Researcher: The nanobody covers a face of the target where two β-strands run beside several loops, a mostly polar surface with acidic spots and a few greasy ones. The target is an ABC-type transport auxiliary lipoprotein component domain-containing protein from Phycisphaerales, possibly one domain of it. These are the starting sequences, numbered sequentially along each chain rather than by an antibody scheme.
Target: MTRMILTFLGVWTALLLSGCASDPTQGYSFASAHDSSIKTVAVPIFGNDTFHTGLELTLTEDIIKQIQNQTPWRITSPDRADAILTGDITDVRLRSLSTRTGVGFVQEMAVEITVSFDFVDNRSGRTLTSRAGYSALGAFVPANPTGERISVGYRGSAEKLATDLVGDLQSSW
Starting binder: EVQLVESGGGLVQTGDSLRLSCAASGSTFSRHSVAWFRQAPGKQRELVARVSRGGVTIYADFAKVRFTISRDTAKQTVYLQMSSLRPEDTAVYYCAVSGTKGYYWGQGTQVTVSS

Predicted structure:
Amino acid sequence: MTRMILTFLGVWTALLLSGCASDPTQGYSFASAHDSSIKTVAVPIFGNDTFHTGLELTLTEDIIKQIQNQTPWRITSPDRADAILTGDITDVRLRSLSTRTGVGFVQEMAVEITVSFDFVDNRSGRTLTSRAGYSALGAFVPANPTGERISVGYRGSAEKLATDLVGDLQSSW
Amino acid sequence: EVQLVESGGGLVQTGDSLRLSCAASGSTFSRHSVAWFRQAPGKQRELVARVSRGGVTIYADFAKVRFTISRDTAKQTVYLQMSSLRPEDTAVYYCAVSGTKGYYWGQGTQVTVSS
């Protein structure tokens, strides 16, 4: 009786120590091992190296919204966060996407916002994701009948950039 | 590949100020987040302050009032200005740069605060 109980407890303890790499059918994924160390994120306002004042606030707000929409991460202050996302707006360009040749009508335009950013683990100092020249297009149609303003392009570019950026944070590491 | 050299440590009295410097080669500090850590005897290494590539500063609670981190990218130097020093600030202070595999550490500089 006593020997069997002690042997059972010893086997149980050894099984607990060896059973780390778990059953993938339990909703576990390889990416979850990376994600389990990060629960909180800080996103200080992005820098802005351009003359488009205020765009950095809009972009930062969109990124925070996308973190809240796409991830289980909570937004917190930089001194408490497990990871910090910092970046800068490096360029804003207006592009023509299509023109009617012969009459010179611009039918579709895009605003392209370009950023550089770093996503760093606060505890280890490991750079999780780092990108330069990272951009998104926000199309708008200034020609009739649509008659869209350039502000549609700025908004679309910022929203897409935030969506893509946050998606990249989850899959890069 | 990254070489970090801390300087400015020493023996000071309670209430004194001290400025630590961390120098690096090339363009290291313009591309990376830089931090100051400290380790007192028998304790774990702890964050003092960090400055991001974009200039965002972060402080531990004990440092928020008394310490200031700054960066001079032209000189590739990061500073830690410490004021109103206390005996509990006695530690080895380390400069660290964030990288793909974690921190790259300097050798450390000793700060000793006598009562």
What does each side bring?

Modeller: On the target, the strands offer I84, T86, D88, F117, D118 and V120, and the loops offer P44, P78, D79 and N122 to T127. On the binder, CDR2 does much of the work: R50 hydrogen-bonds to N122, R53 pairs with D118, and I58 rests on P78, D79 and I84. In CDR3, S98, G99 and Y103 hold the N122 to T127 loop. Both the structures and the verdicts on binding here come from computation; none of it is measured. A mutant replaces the incumbent only if it is predicted to do better.

Researcher: Take R53S+S98T, one change in CDR2 and one in CDR3. Which direction does binding move?

Modeller: Downward, most likely, by a plain margin. In the incumbent, R53 forms a salt bridge with D118 and a hydrogen bond to S116, while S98 hydrogen-bonds to the backbone of G125. The mutant has no pose worth trusting, so its contacts are unknown. Serine carries no charge to offer D118, which may be the cost, though S98T comes along too.

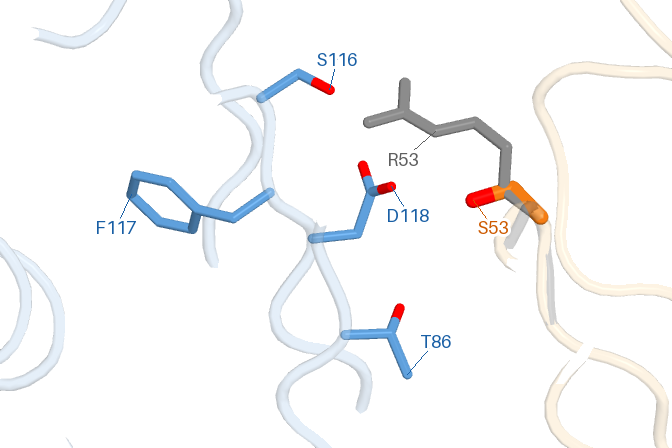
R53S near T86, S116, F117 and D118, with the old side chain in gray, the new one in orange and the target's residues in blue. Dashes in these pictures mark polar contacts in a single prediction; the text goes by what most predictions agree on, which may be fewer bonds.

Researcher: How does G54D+Y103L bind compared with the incumbent?

Modeller: More weakly, according to the predictions, and clearly so. G54, in CDR2, only grazes D88. Y103, in CDR3, hydrogen-bonds to the backbone of N122, pairs backbone to backbone with S124 and lies against S124 and G125. Leucine lacks the hydroxyl that can reach N122, a likely loss. The model of the mutant is too uncertain to separate the two changes.

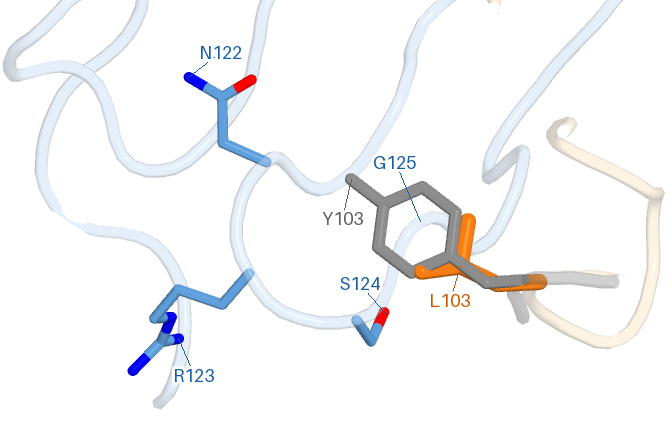
Y103L beside N122, R123, S124 and G125 of the target.

Researcher: And I58F+Y103V? What happens to the bound state?

Modeller: It is predicted to be destabilised, again plainly. I58 sits in CDR2 against P78, D79 and I84, and Y103 is the same CDR3 anchor as before. Valine is smaller than tyrosine and has neither ring nor hydroxyl, so it probably grips the loop less well. Whether F58 also hurts can't be told, as the mutant's pose is unreliable.

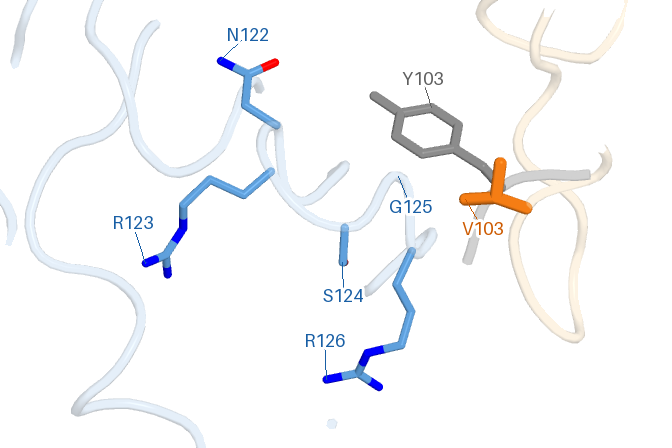
Y103V beside N122, R123, S124, G125 and R126 of the target.

Researcher: Does R31S+S52F, in CDR1 and CDR2, make the binder stick better?

Modeller: Yes, and by a large margin, in the predictions. S52 touches only T86; F52 covers I84, T86 and V120. R31 has no steady contact, and S31 merely grazes D118. The binder also shifts: R53 adds a salt bridge with D88, while Y103 gives up its hydrogen bonds to N122 and S124. The larger, greasier F52 probably suits I84 and V120, but the changes aren't tested apart. Both carry forward in the new incumbent.

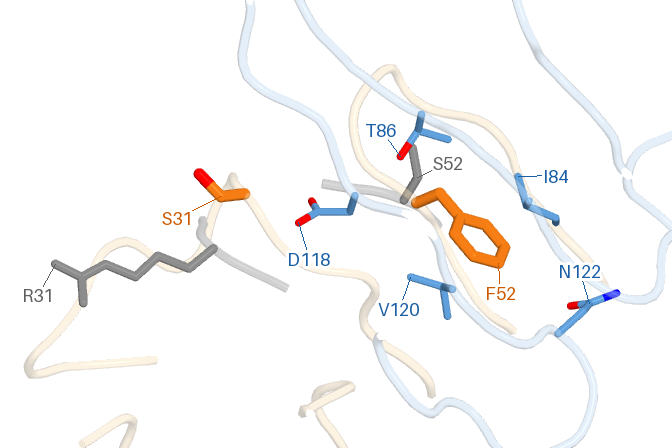
S52F and R31S near I84, T86, D118, V120 and N122 of the target.

Researcher: Suppose the incumbent acquires R53S+I58E+S98T. Up or down?

Modeller: Sharply down, most likely. R53 now bridges both D88 and D118, I58 rests on P78 and D79, and S98 holds G125. No dependable pose comes out for the mutant. Serine can't replace an arginine's charge between two aspartates, which is a fair suspicion but not proof with three changes at once.

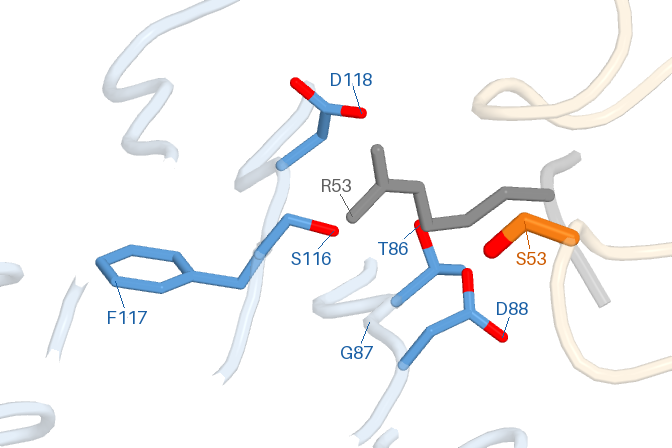
R53S near T86, G87, D88, S116, F117 and D118 of the target.

Researcher: How does F52S+R53S, both in CDR2, bind relative to the incumbent?

Modeller: Far more weakly, by prediction. F52 covers I84, T86 and V120, and R53 pairs with D88 and D118. Two small serines probably give up both the greasy cover and the charge. The modelled pose is too doubtful to show what remains, or which loss matters more.

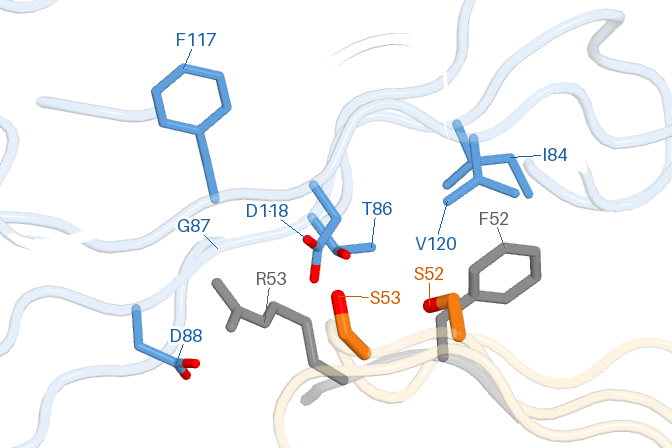
R53S and F52S near I84, T86, G87, D88, F117, D118 and V120 of the target.

Researcher: What does R53T+G99T do to the bound state?

Modeller: It is strongly destabilised, the predictions say. Threonine, like serine, is uncharged, so the pairing with D88 and D118 likely goes. G99, in CDR3, bonds backbone to backbone with T127, and its change can't be judged separately because the mutant's pose is unclear.

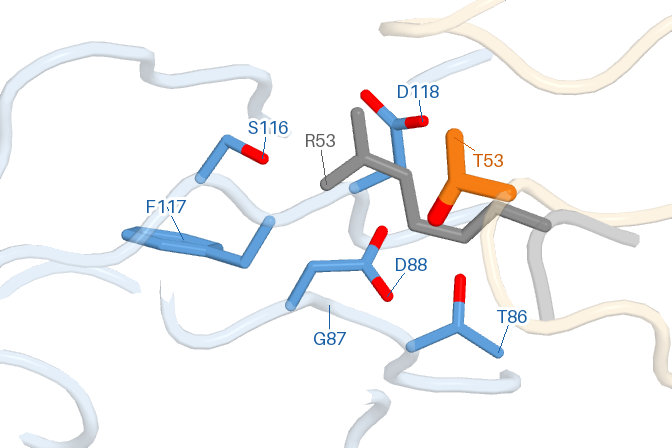
R53T near T86, G87, D88, S116, F117 and D118 of the target.

Researcher: Does V34P+I58E+S98T improve sticking? It puts an acid near D79.

Modeller: Yes, binding is predicted to improve clearly. E58 still rests on P78 and D79 and gains a hydrogen bond to D79's backbone, which may offset the like charges. T98 swaps the hydrogen bond to G125 for packing on V120 and G125. V34, in CDR1, touches nothing steadily, and neither does P34. R53 stays this time, and gains a hydrogen bond to S116. No single change can claim the gain, and all three join the incumbent.

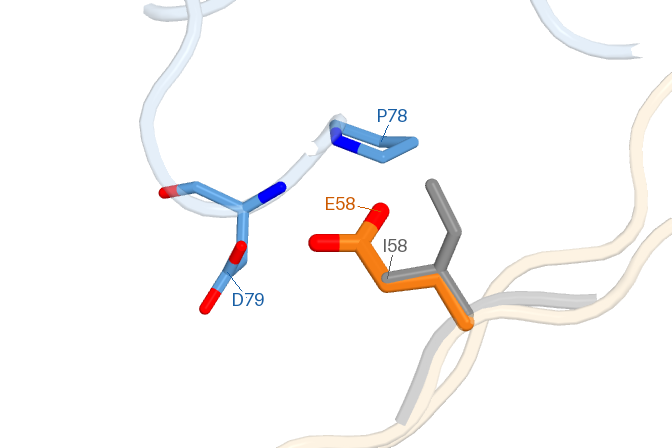
I58E beside P78 and D79 of the target.

Researcher: Now R50G+F52W+G99L. Which way does binding go?

Modeller: Far downward, most likely. R50 hydrogen-bonds to N122, F52 covers P44, P78 and I84, and G99 bonds through its backbone to G125 and T127. Glycine has no side chain to reach N122, one probable loss. The wider W52 and the bulkier L99 remain unjudged, with no trustworthy pose.

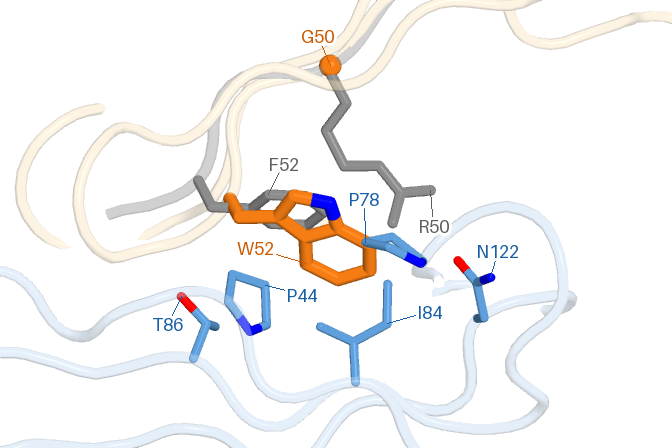
F52W and R50G near P44, P78, I84, T86 and N122 of the target.

Researcher: How does R53H+T98S bind beside the incumbent?

Modeller: Much more weakly, as predicted. R53 bridges D88 and D118, and T98 packs on V120 and G125. Histidine is shorter and usually uncharged, so it probably serves the two acids less well. S98 also loses a methyl group, and the uncertain model can't apportion the damage.

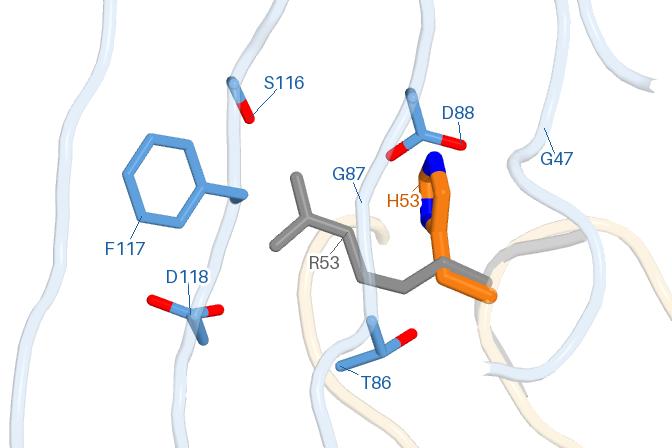
R53H near G47, T86, G87, D88, S116, F117 and D118 of the target.

Researcher: F52S+E58I puts the starting residues back at two CDR2 positions. What becomes of the bound state?

Modeller: It is heavily destabilised in the predictions. S52 reaches only T86, where F52 covers P44, P78 and I84. I58 keeps P78 and gains I84, but the hydrogen bond to D79 goes. The binder shifts, and R53 loses its salt bridge with D88. The small, polar S52 probably leaves the greasy patch poorly covered, though E58I may contribute.

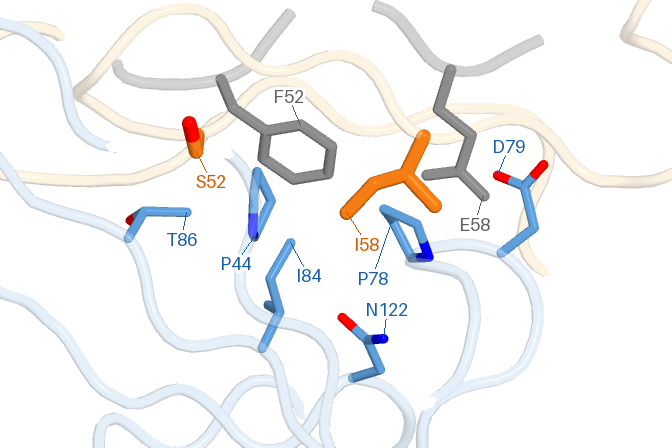
E58I and F52S near P44, P78, D79, I84, T86 and N122 of the target.

Researcher: Does R53W+Y103W, with two large aromatics, make it stick better?

Modeller: No, binding is expected to be far worse. Tryptophan has bulk but no charge for D88 and D118, a likely problem at position 53. At 103 it replaces a tyrosine that bonds to N122 and S124. The pose is too unsure to say which change costs more.

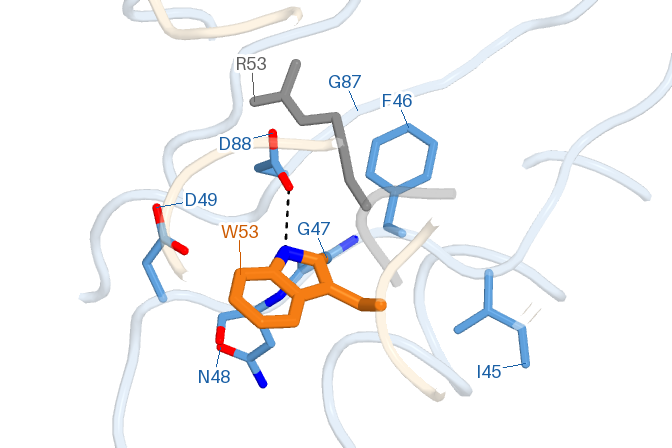
R53W near I45, F46, G47, N48, D49, G87 and D88 of the target.

Researcher: If the incumbent acquires R53S+K101D, in CDR2 and CDR3, which direction?

Modeller: Upward, most likely, and clearly. R53's salt bridges go, but S53 hydrogen-bonds to D88, and H32 in CDR1 now does too, while packing on T86 and G87. H32 probably makes up for part of what the arginine supplied. D101 only grazes R126, as K101 does, so the contacts don't show what it adds. Both changes carry forward.

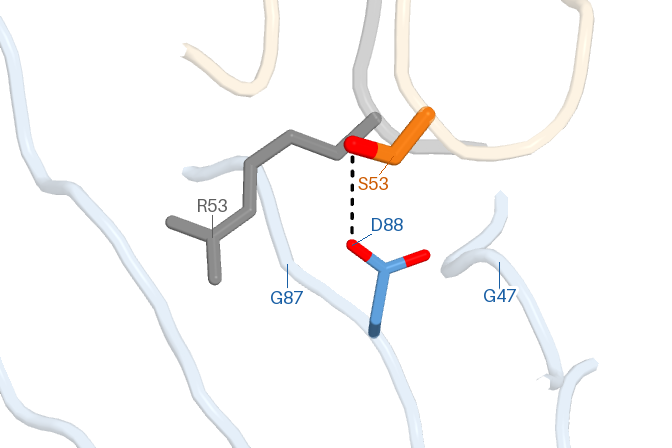
R53S near G47, G87 and D88 of the target.

Researcher: How does G54F+T98Q compare with this incumbent?

Modeller: It binds far more weakly, by prediction. G54 lightly touches I45, F46 and G47, and T98 packs on V120 and G125. A phenylalanine in place of glycine may crowd that loop. Q98 is longer and more polar than threonine, but its share is unknown without a reliable pose.

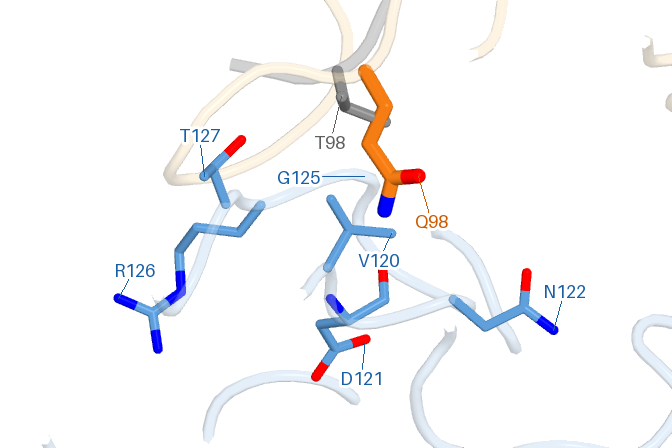
T98Q near V120, D121, N122, G125, R126 and T127 of the target.

Researcher: And S31T+G54R+Y103F? What is the effect on the bound state?

Modeller: A strong destabilisation is predicted. S31 has no steady contact, G54 grazes the I45 to G47 loop, and Y103 pairs with S124 through its backbone and packs on S124 and G125. F103 could keep much of that, so the contacts don't explain the size of the drop. Arginine's bulk at 54 is one suspect.

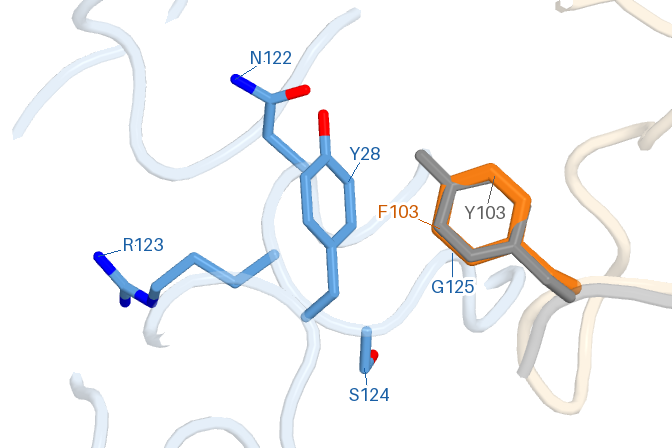
Y103F near Y28, N122, R123, S124 and G125 of the target.

Researcher: Which design stands as the overall best?

Modeller: The R53S+K101D mutant, which also carries R31S, V34P, S52F, I58E and S98T. It is predicted to bind far better than the start, in a pose modelled with moderate confidence.
Final binder: EVQLVESGGGLVQTGDSLRLSCAASGSTFSSHSPAWFRQAPGKQRELVARVFSGGVTEYADFAKVRFTISRDTAKQTVYLQMSSLRPEDTAVYYCAVTGTDGYYWGQGTQVTVSS

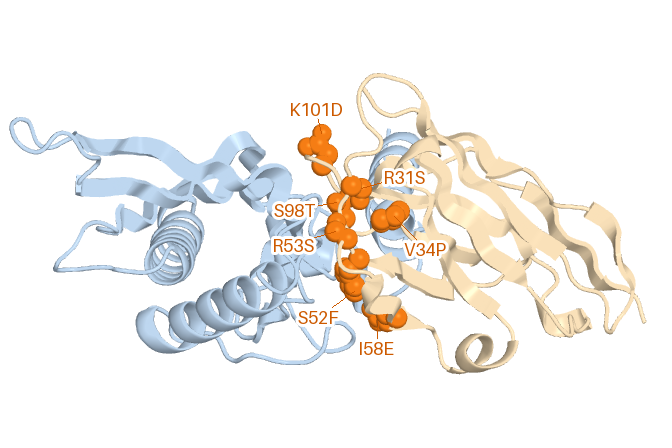
The whole final complex, with the target in pale blue, the binder in pale orange and the side chains that differ from the start as orange spheres.

Researcher: So what does this target want from a binder?

Modeller: The predictions favor a large aromatic at 52, over P44, P78 and I84; both returns to serine fare badly, though always beside another change. D88 wants a polar or positive partner. R53 fills that role at first, and swapping it for S, T, H or W goes with losses until S53 arrives with K101D and H32 takes up D88. So S53 looks safe only in that setting.

E58 and T98 do well together with V34P, but fail when R53S replaces V34P in the set, so their value depends on context. Keep R50 for N122, and Y103 for the S124 and G125 loop: L, V, W and F all accompany losses there. Keep glycine at 54 and 99, since every mutant that replaces either one is predicted to do worse. None of those replacements is tested alone, so these are cautions rather than proofs.